Biochemist: The target is an HTH hxlR-type domain-containing protein from Bradyrhizobium, possibly just one domain of it.

Target sequence: MKPVCLEPRSAAVLARMVAADRPVSAMEIGRDSGLYPNGTSQTWAELGLSLAGPLLEHRLAFKAGRRPIQFDITERGRIAIALFRIIATRQFETAQRKEVVSS

Starting antibody Fv: VH: DVQLQESGPGLVKPSQSLSLTCTVTGYSITSESHWNWIRQFPGNELEWMGYINGNGYTNYNPSLKSRISITRDTSKNQFFLQLNPVTTEDTATYYCARMHGINPGKTYWGQGTLVTVSA VL: DIKMTQSPSLMSASPGEKVTMTCSASSSVSMVYWYQQKPRSSPKPWIYLASFLFSGVPARFSGSGSGTSYSLTISSMEAEDAATYYCQQYYNRRATFGAGTKLEIK

Structure prediction before any mutation:
């Protein structure tokens, strides 16, 4: 399986889906993004649909078959966010070591 | 460092309730992660029982769903197992564990506590 | 429910031998962990995401696999590696463990 290049905004949505540990609505995705703090339920739902699009396209999330429509993380999405976090942690630790090493 | 410690009675009578406490230090149980109960039977078989997450949401092994409750006290940074009613088949070593959070490399188990269910 | 079948249930190896044990899932799983357990101790996290070693695990250990087939390999057996090894899957917010492979030193 080839790794998906995960954009930070998509990683943030996946991380929140892991933390919620249940299907989430478009309104919740938009509201919890923090990108539109003065929004309404409708504007948050619209933002959430926009944020969910790339996740659906890359099969990192799917539409849960419920009313209202909700989104849930796929197993591919769980692996993607886990790898994103592991790689980011290792890159940070490597950069810190390189800055300390100069004599 | 994260540490988990199980506590509770080591002997429970059949038909009564088993109650255990996991005390967590070094990390908040309200942060992102799953706070799990696992048990190991005398034949060494491991069974995942369920978890409570940082938001208080629970998920249980379907085989235990009618008997299990996992709760928490965030002010004491503790989470709890209740299993009711119990039979002698519930005799096991019970572990609490932090596992299956967003960072899978941050997994920690307690030392375990033996619970014997006997008349 | 997804069943995890470990094979063999019991094996022995001499010091220096390469050791491989397997874990098979009844359907595709996303996350596989391995634990090492010695008598009177809790299971110790050993491998996560099928192939990443936990901190402190010797480099002679490796893990591989995907989908339904996973393995743990010791490139050169050491006496301290004698233990029972459990695989554990995580899928759809639920977990199951294999029955374990007991590894003894010859």
């Amino acid at each position: 399986m080839k790794p998906v290049c995960l954009e930070p905004r998509s990683a943030a949505v996946l991380a929140r889906m892991v933390a919620a540990d249940r299907p989430v609505s478009a309104m919740e995705i938009g509201r919890d993004s923090g990108l539109y703090p003065n929004g309404t339920s409708q504007t948050w739902a619209e933002l959430g649909l926009s944020l969910a699009g790339p996740l659906l396209e890359h099969r990192l999330a799917f539409k849960a078959g419920r009313r209202p429509i909700q989104f849930d993380i796929t197993e591919r999405g769980r692996i993607a966010i886990a790898l994103f976090r592991i790689i980011a942690t290792r890159q940070f630790e490597t950069a810190q070591r390189k800055e300390v090493v100069s004599s | 460092d994260v540490q988990l410690q199980e506590s509770g009675p080591g002997l429970v009578k059949p038909s009564q309730s088993l109650s255990l406490t996991c005390t967590v230090t070094g990390y908040s149980i309200t942060s992102e992660s799953h706070w799990n109960w696992i048990r190991q039977f005398p034949g060494n078989e491991l069974e995942w029982m369920g978890y409570i997450n940082g938001n208080g949401y629970t998920n249980y092994n379907p085989s235990l769903k009618s008997r299990i409750s996992i709760t928490r006290d965030t002010s004491k940074n503790q989470f709890f197992l209740q299993l009711n009613p119990v039979t002698t088949e519930d005799t096991a070593t019970y572990y609490c564990a932090r596992m299956h959070g967003i960072n899978p490399g941050k997994t920690y188990w307690g030392q375990g506590t033996l619970v014997t269910v006997s008349a | 429910d997804i069943k995890m079948t470990q094979s063999p249930s019991l094996m022995s190896a001499s010091p220096g031998e390469k050791v491989t044990m397997t874990c098979s899932a009844s359907s595709s799983v996303s996350m596989v962990y391995w634990y090492q357990q010695k008598p009177r101790s809790s299971p110790k996290p050993w491998i996560y995401l099928a192939s990443f070693l936990f901190s402190g695990v010797p480099a002679r250990f490796s893990g591989s696999g995907s989908g339904t087939s996973y393995s743990l390999t010791i490139s050169s057996m050491e006496a301290e590696d004698a233990a029972t090894y459990y695989c554990q899957q995580y899928y759809n917010r639920r977990a199951t463990f294999g029955a374990g492979t007991k590894l003894e030193i010859k």

Where is the site?

Structural biologist: It spans helical residues within A15 to A20 and E75 to R90, loop residues D21 and R22, and strand residue D72. All structures and outcomes here are computed predictions, not measurements. Binder residues carry HC or LC, for heavy or light chain, and are numbered sequentially along each; unprefixed residues are the target's. The template is the best design so far.

Biochemist: Would you expect HC N103->T to loosen the binder's hold?

Structural biologist: No, the predicted hold is about the same, so the template stays. In CDR-H3, asparagine only grazes I86, and threonine merely brushes R85 and T89.

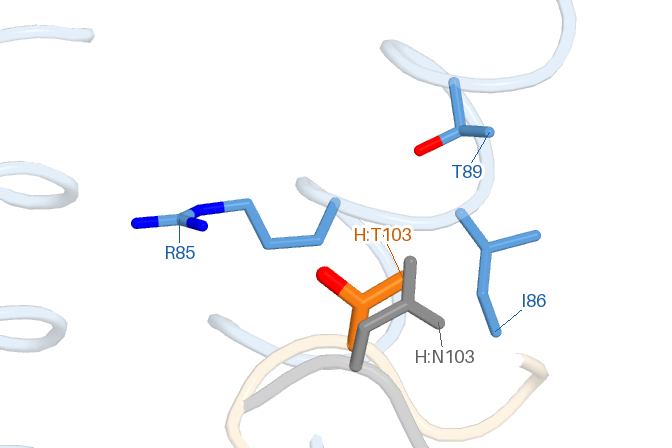
HC N103->T near R85, I86 and T89, with the old side chain gray, the new one orange and target residues blue. Each close-up shows one of several predicted models, with close polar atoms joined by dashes; the text follows the consensus of the predictions, so the two can differ.

Biochemist: If the template acquires LC R93->H, which way does binding move?

Structural biologist: Sharply downward, in the prediction. This CDR-L3 arginine forms salt bridges with D21 and D72, whereas the mutant has no reliable pose. Histidine, shorter and mostly uncharged, probably cannot replace those bridges.

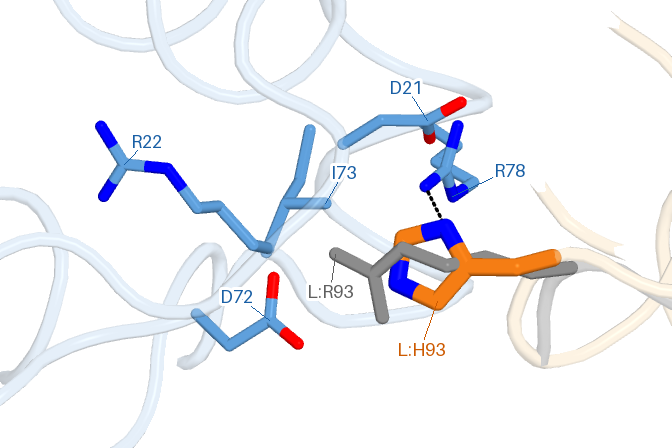
LC R93->H near D21, D72 and R78.

Biochemist: Is HC Y57->R / LC S30->G enhancing, neutral or detrimental for affinity?

Structural biologist: Enhancing, as modelled, and this becomes the template. In CDR-H2, tyrosine against D21 gives way to arginine against R22, despite their like charges. In CDR-L1, glycine gives up most of serine's contact with E75 and I79. These contacts do not explain the gain.

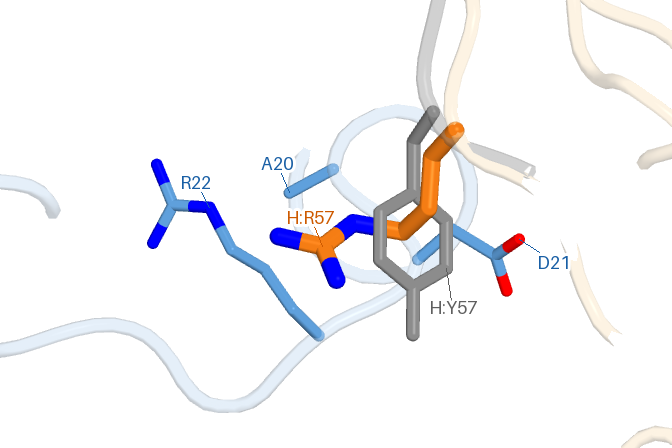
HC Y57->R near A20, D21 and R22.

Biochemist: If we introduce HC N103->D, should the binder improve?

Structural biologist: Yes, improvement is expected, and the edit is kept. The template's asparagine has no stable contact, while aspartate forms a salt bridge with R85. Since uncharged threonine makes no difference here, the negative charge is the likely reason.

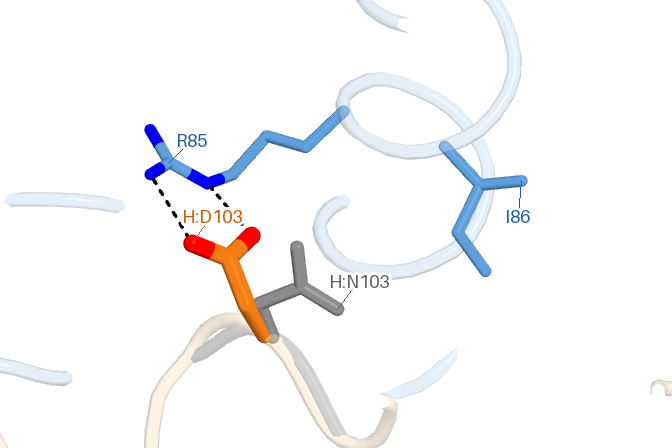
HC N103->D near R85 and I86.

Biochemist: Would HC T107->V loosen the hold?

Structural biologist: No, the computed hold is essentially unchanged, and the template stands. Neither side chain at this CDR-H3 position steadily touches the target.

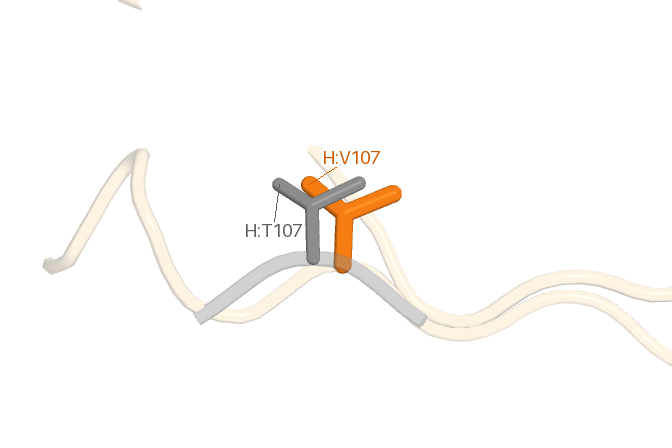
HC T107->V, with no target residue close enough to draw.

Biochemist: Suppose the template acquires HC E32->V / HC H34->S / HC D103->N / LC F52->Y. Where does binding go?

Structural biologist: Downward, by prediction. Serine drops the hydrogen bond from HC H34 in CDR-H1 to D21, and asparagine loses the R85 salt bridge. HC V32 still rests on A19, and LC Y52 on L83, I86 and R90. Undoing the helpful aspartate probably contributes to the decline.

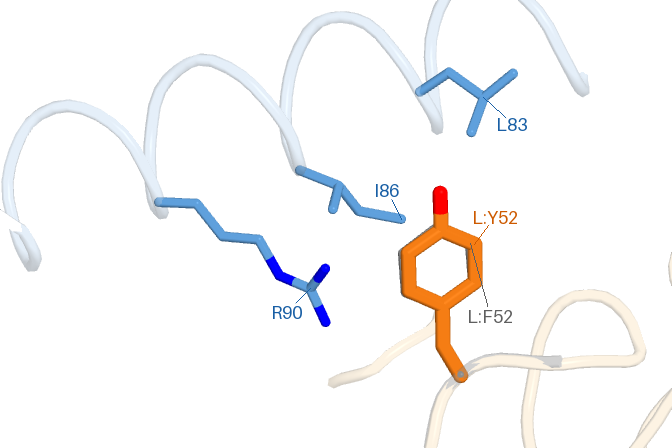
LC F52->Y near L83, I86 and R90.

Biochemist: How would you classify HC P104->V / HC T107->V / LC F52->Y / LC Y91->H?

Structural biologist: As enhancing predicted affinity, so all four enter the template. HC V104 sits on A82 as proline does, HC V107 has no steady contact, and LC Y52 preserves the aromatic packing of CDR-L2. Around E75, LC H91 makes less contact than tyrosine, and a backbone hydrogen bond passes from LC N92 to LC G30. No single edit can take the credit.

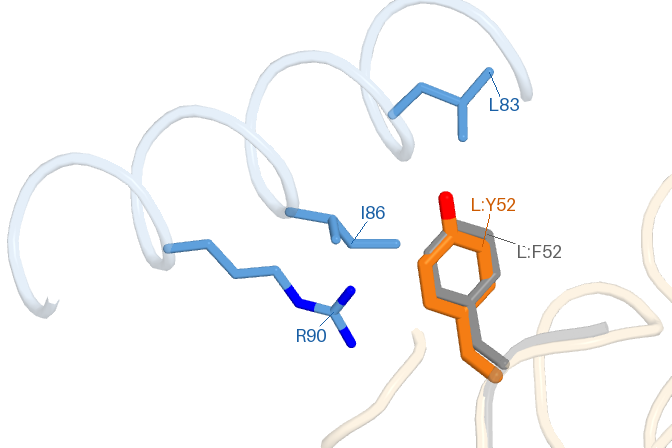
LC F52->Y beside L83, I86 and R90.

Biochemist: Should we expect improvement from LC S28->N / LC G30->S / LC M31->Y / LC Y52->N?

Structural biologist: No, expect a decline. LC N28, like the serine, has no lasting contact. LC S30 and LC Y31 trade backbone hydrogen bonds to E75 for packing on I79, and the tyrosine also bonds to the R78 backbone. Small, polar LC N52 loses the ring's contact with L83 and I86, a plausible cost on a hydrophobic patch.

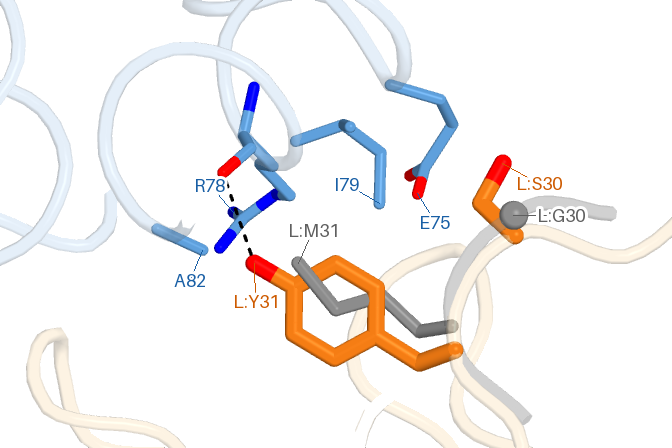
LC M31->Y / LC G30->S near E75, R78, I79 and A82.

Biochemist: Would you expect HC Y51->D / LC Y52->W to loosen the hold?

Structural biologist: Yes, the modelled hold loosens. HC Y51 in CDR-H2 lies against D21 and hydrogen-bonds to it; aspartate instead puts two negative charges together, and HC H34 also lets go of D21. Tryptophan keeps the partners of LC Y52, so repulsion is the likelier cause, though it is not isolated.

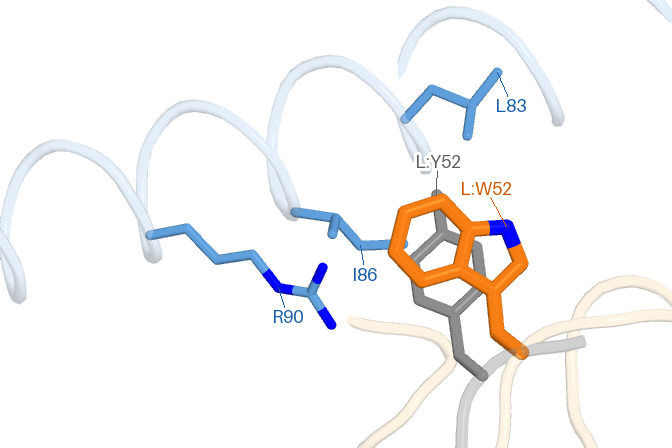
LC Y52->W near L83, I86 and R90.

Biochemist: With HC H34->R / HC I102->Y / HC D103->W / LC G30->F, which way would binding move?

Structural biologist: Steeply downward, the prediction says. In the template, HC H34 bonds to D21, HC I102 nestles among A15, V18, I81 and R85, HC D103 pairs with R85, and LC G30 bonds to E75. Every replacement is bulkier, so crowding is conceivable, but the mutant cannot be placed reliably enough to tell.

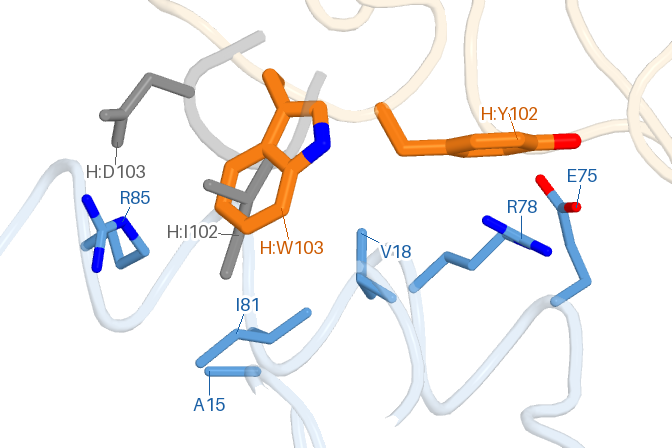
HC I102->Y / HC D103->W laid onto the template's pose, near A15, V18, I81 and R85.

Biochemist: Is HC I102->V enhancing, neutral or detrimental?

Structural biologist: Neutral for computed affinity, so isoleucine stays. Valine loses I81 but still reaches A15, V18 and R85, suggesting that a slightly smaller branched hydrophobe suffices.

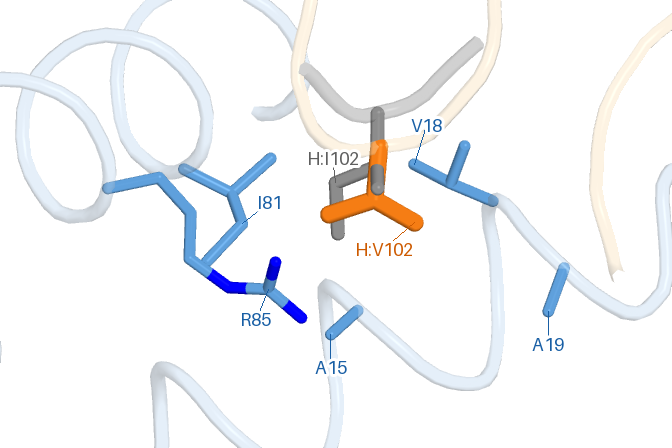
HC I102->V near A15, V18, I81 and R85.

Biochemist: If we introduce HC I102->S / LC R93->S, should the binder improve?

Structural biologist: No, expect a large decline. HC S102 keeps V18 and hydrogen-bonds to R85, but leaves A15 and I81. LC S93 forfeits the salt bridges to D21 and D72. Both edits may matter, although the earlier histidine mutant suggests that losing the arginine could be enough.

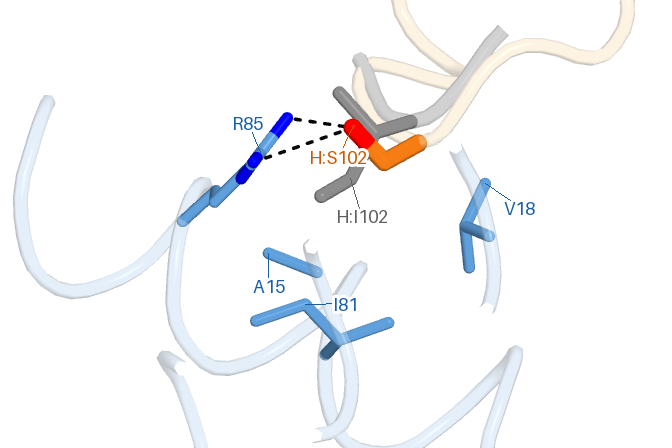
HC I102->S near A15, V18, I81 and R85.

Biochemist: Would HC Y51->N / HC R57->I / HC I102->M / LC Y90->F loosen the hold?

Structural biologist: Yes, the predicted hold loosens greatly. Asparagine loses the tyrosine's hydrogen bond and packing with D21. HC I57 still meets R22, HC M102 retains isoleucine's partners, and LC F90 turns a glancing contact with R78 into packing. The loss at D21 is a reasonable suspect, but the edits cannot be separated.

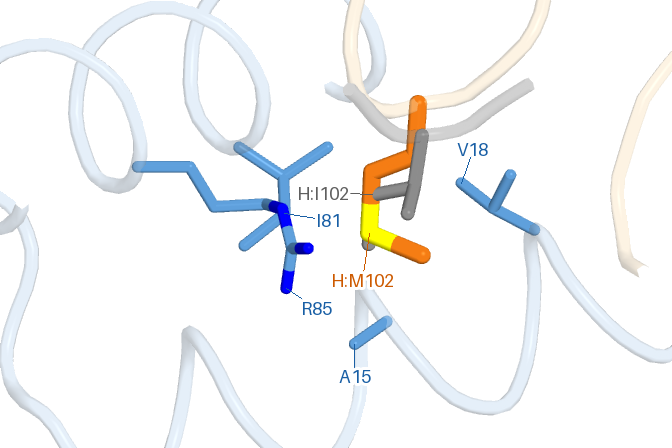
HC I102->M near A15, V18, I81 and R85.

Biochemist: If the template acquires HC I102->L / LC G30->I / LC Y48->H / LC Y52->R, where does binding go?

Structural biologist: Far downward, as modelled. Leucine keeps the same neighbours, while LC I30 packs against E75 and I79 without glycine's backbone hydrogen bond. In the framework, LC H48 only skims I86, where tyrosine packs. LC R52 abandons the ring's packing and brings positive charge near R90. Uncovering hydrophobic surface while adding repulsion may account for the drop.

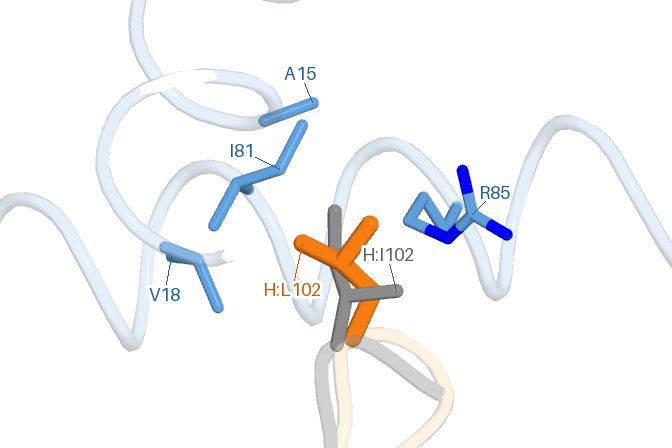
HC I102->L near A15, V18, I81 and R85.

Biochemist: How would you classify HC H34->N / HC I102->V?

Structural biologist: As neutral in the prediction, leaving the template unchanged. Valine again loses I81, and asparagine gives up histidine's contact with D21. HC N53 switches from D21 to the A19 backbone, but HC N59 gains a hydrogen bond to D21, and HC R57 one to its backbone, which may compensate.

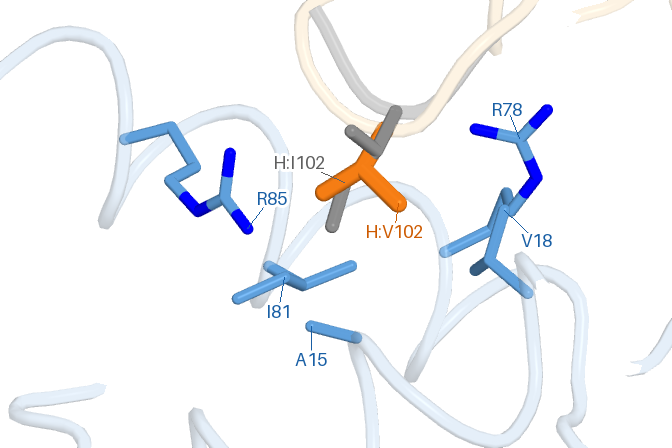
HC I102->V near A15, V18, R78, I81 and R85.

Biochemist: Should we expect HC H34->R / LC M31->D to improve the binder?

Structural biologist: No, expect a severe decline. Arginine replaces histidine's hydrogen bond to D21 with a salt bridge, but sits near positive R78. Aspartate loses methionine's packing on R78 and backbone bond to E75, merely brushing R76. The pose shifts and HC Y51 leaves D21, so the disruption apparently outweighs the new bridge.

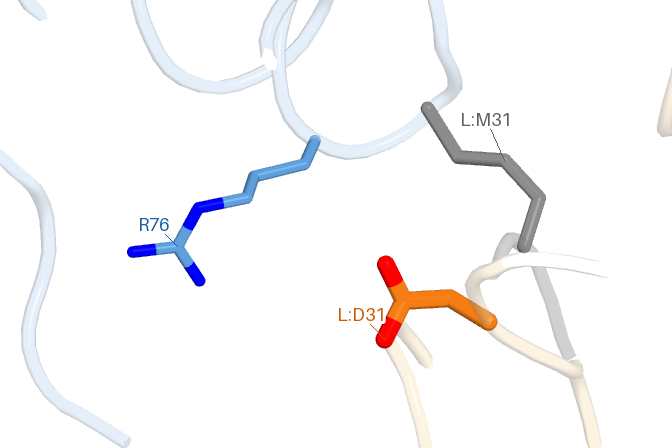
LC M31->D near R76, with the old binder laid onto the new pose.

Biochemist: Which design is best overall?

Structural biologist: The template carrying HC Y57->R / HC N103->D / HC P104->V / HC T107->V / LC S30->G / LC F52->Y / LC Y91->H. It is predicted to be far better than the start, with a confidently modelled interface.

Its sequence: VH: DVQLQESGPGLVKPSQSLSLTCTVTGYSITSESHWNWIRQFPGNELEWMGYINGNGRTNYNPSLKSRISITRDTSKNQFFLQLNPVTTEDTATYYCARMHGIDVGKVYWGQGTLVTVSA VL: DIKMTQSPSLMSASPGEKVTMTCSASSSVGMVYWYQQKPRSSPKPWIYLASYLFSGVPARFSGSGSGTSYSLTISSMEAEDAATYYCQQYHNRRATFGAGTKLEIK

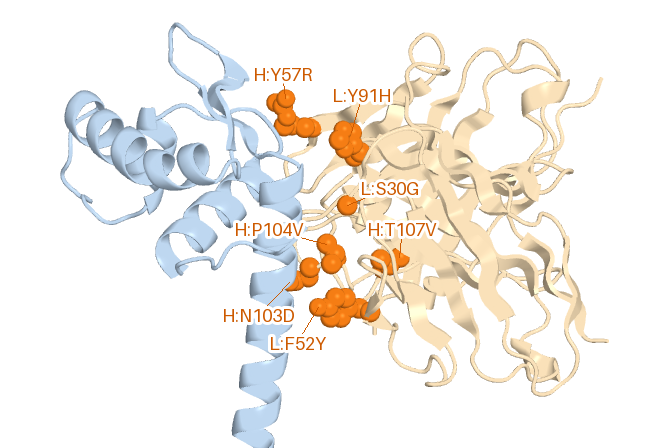
The whole final complex, with the target pale blue, the binder pale orange and side chains that differ from the start as orange spheres.

Biochemist: So what does this target want from a binder?

Structural biologist: The predictions favor complementary charges: arginine at LC 93 for D21 and D72, and aspartate at HC 103 for R85. Single edits support both. At HC 102, isoleucine or valine suits the patch around A15 and V18.

With less certainty, since the evidence comes from combined edits, they favor tyrosine at HC 51 to bond with D21, aromatic rings at LC 48 and LC 52 over the L83 and I86 surface, and LC G30 and LC M31 offering their backbones to E75. HC 34 accepts histidine or asparagine, whereas both mutants with arginine there fare far worse.

They argue against removing LC R93, placing an acid at HC 51 beside D21 or a base at LC 52 beside R90, replacing interface rings with small polar side chains, and enlarging several contact residues at once.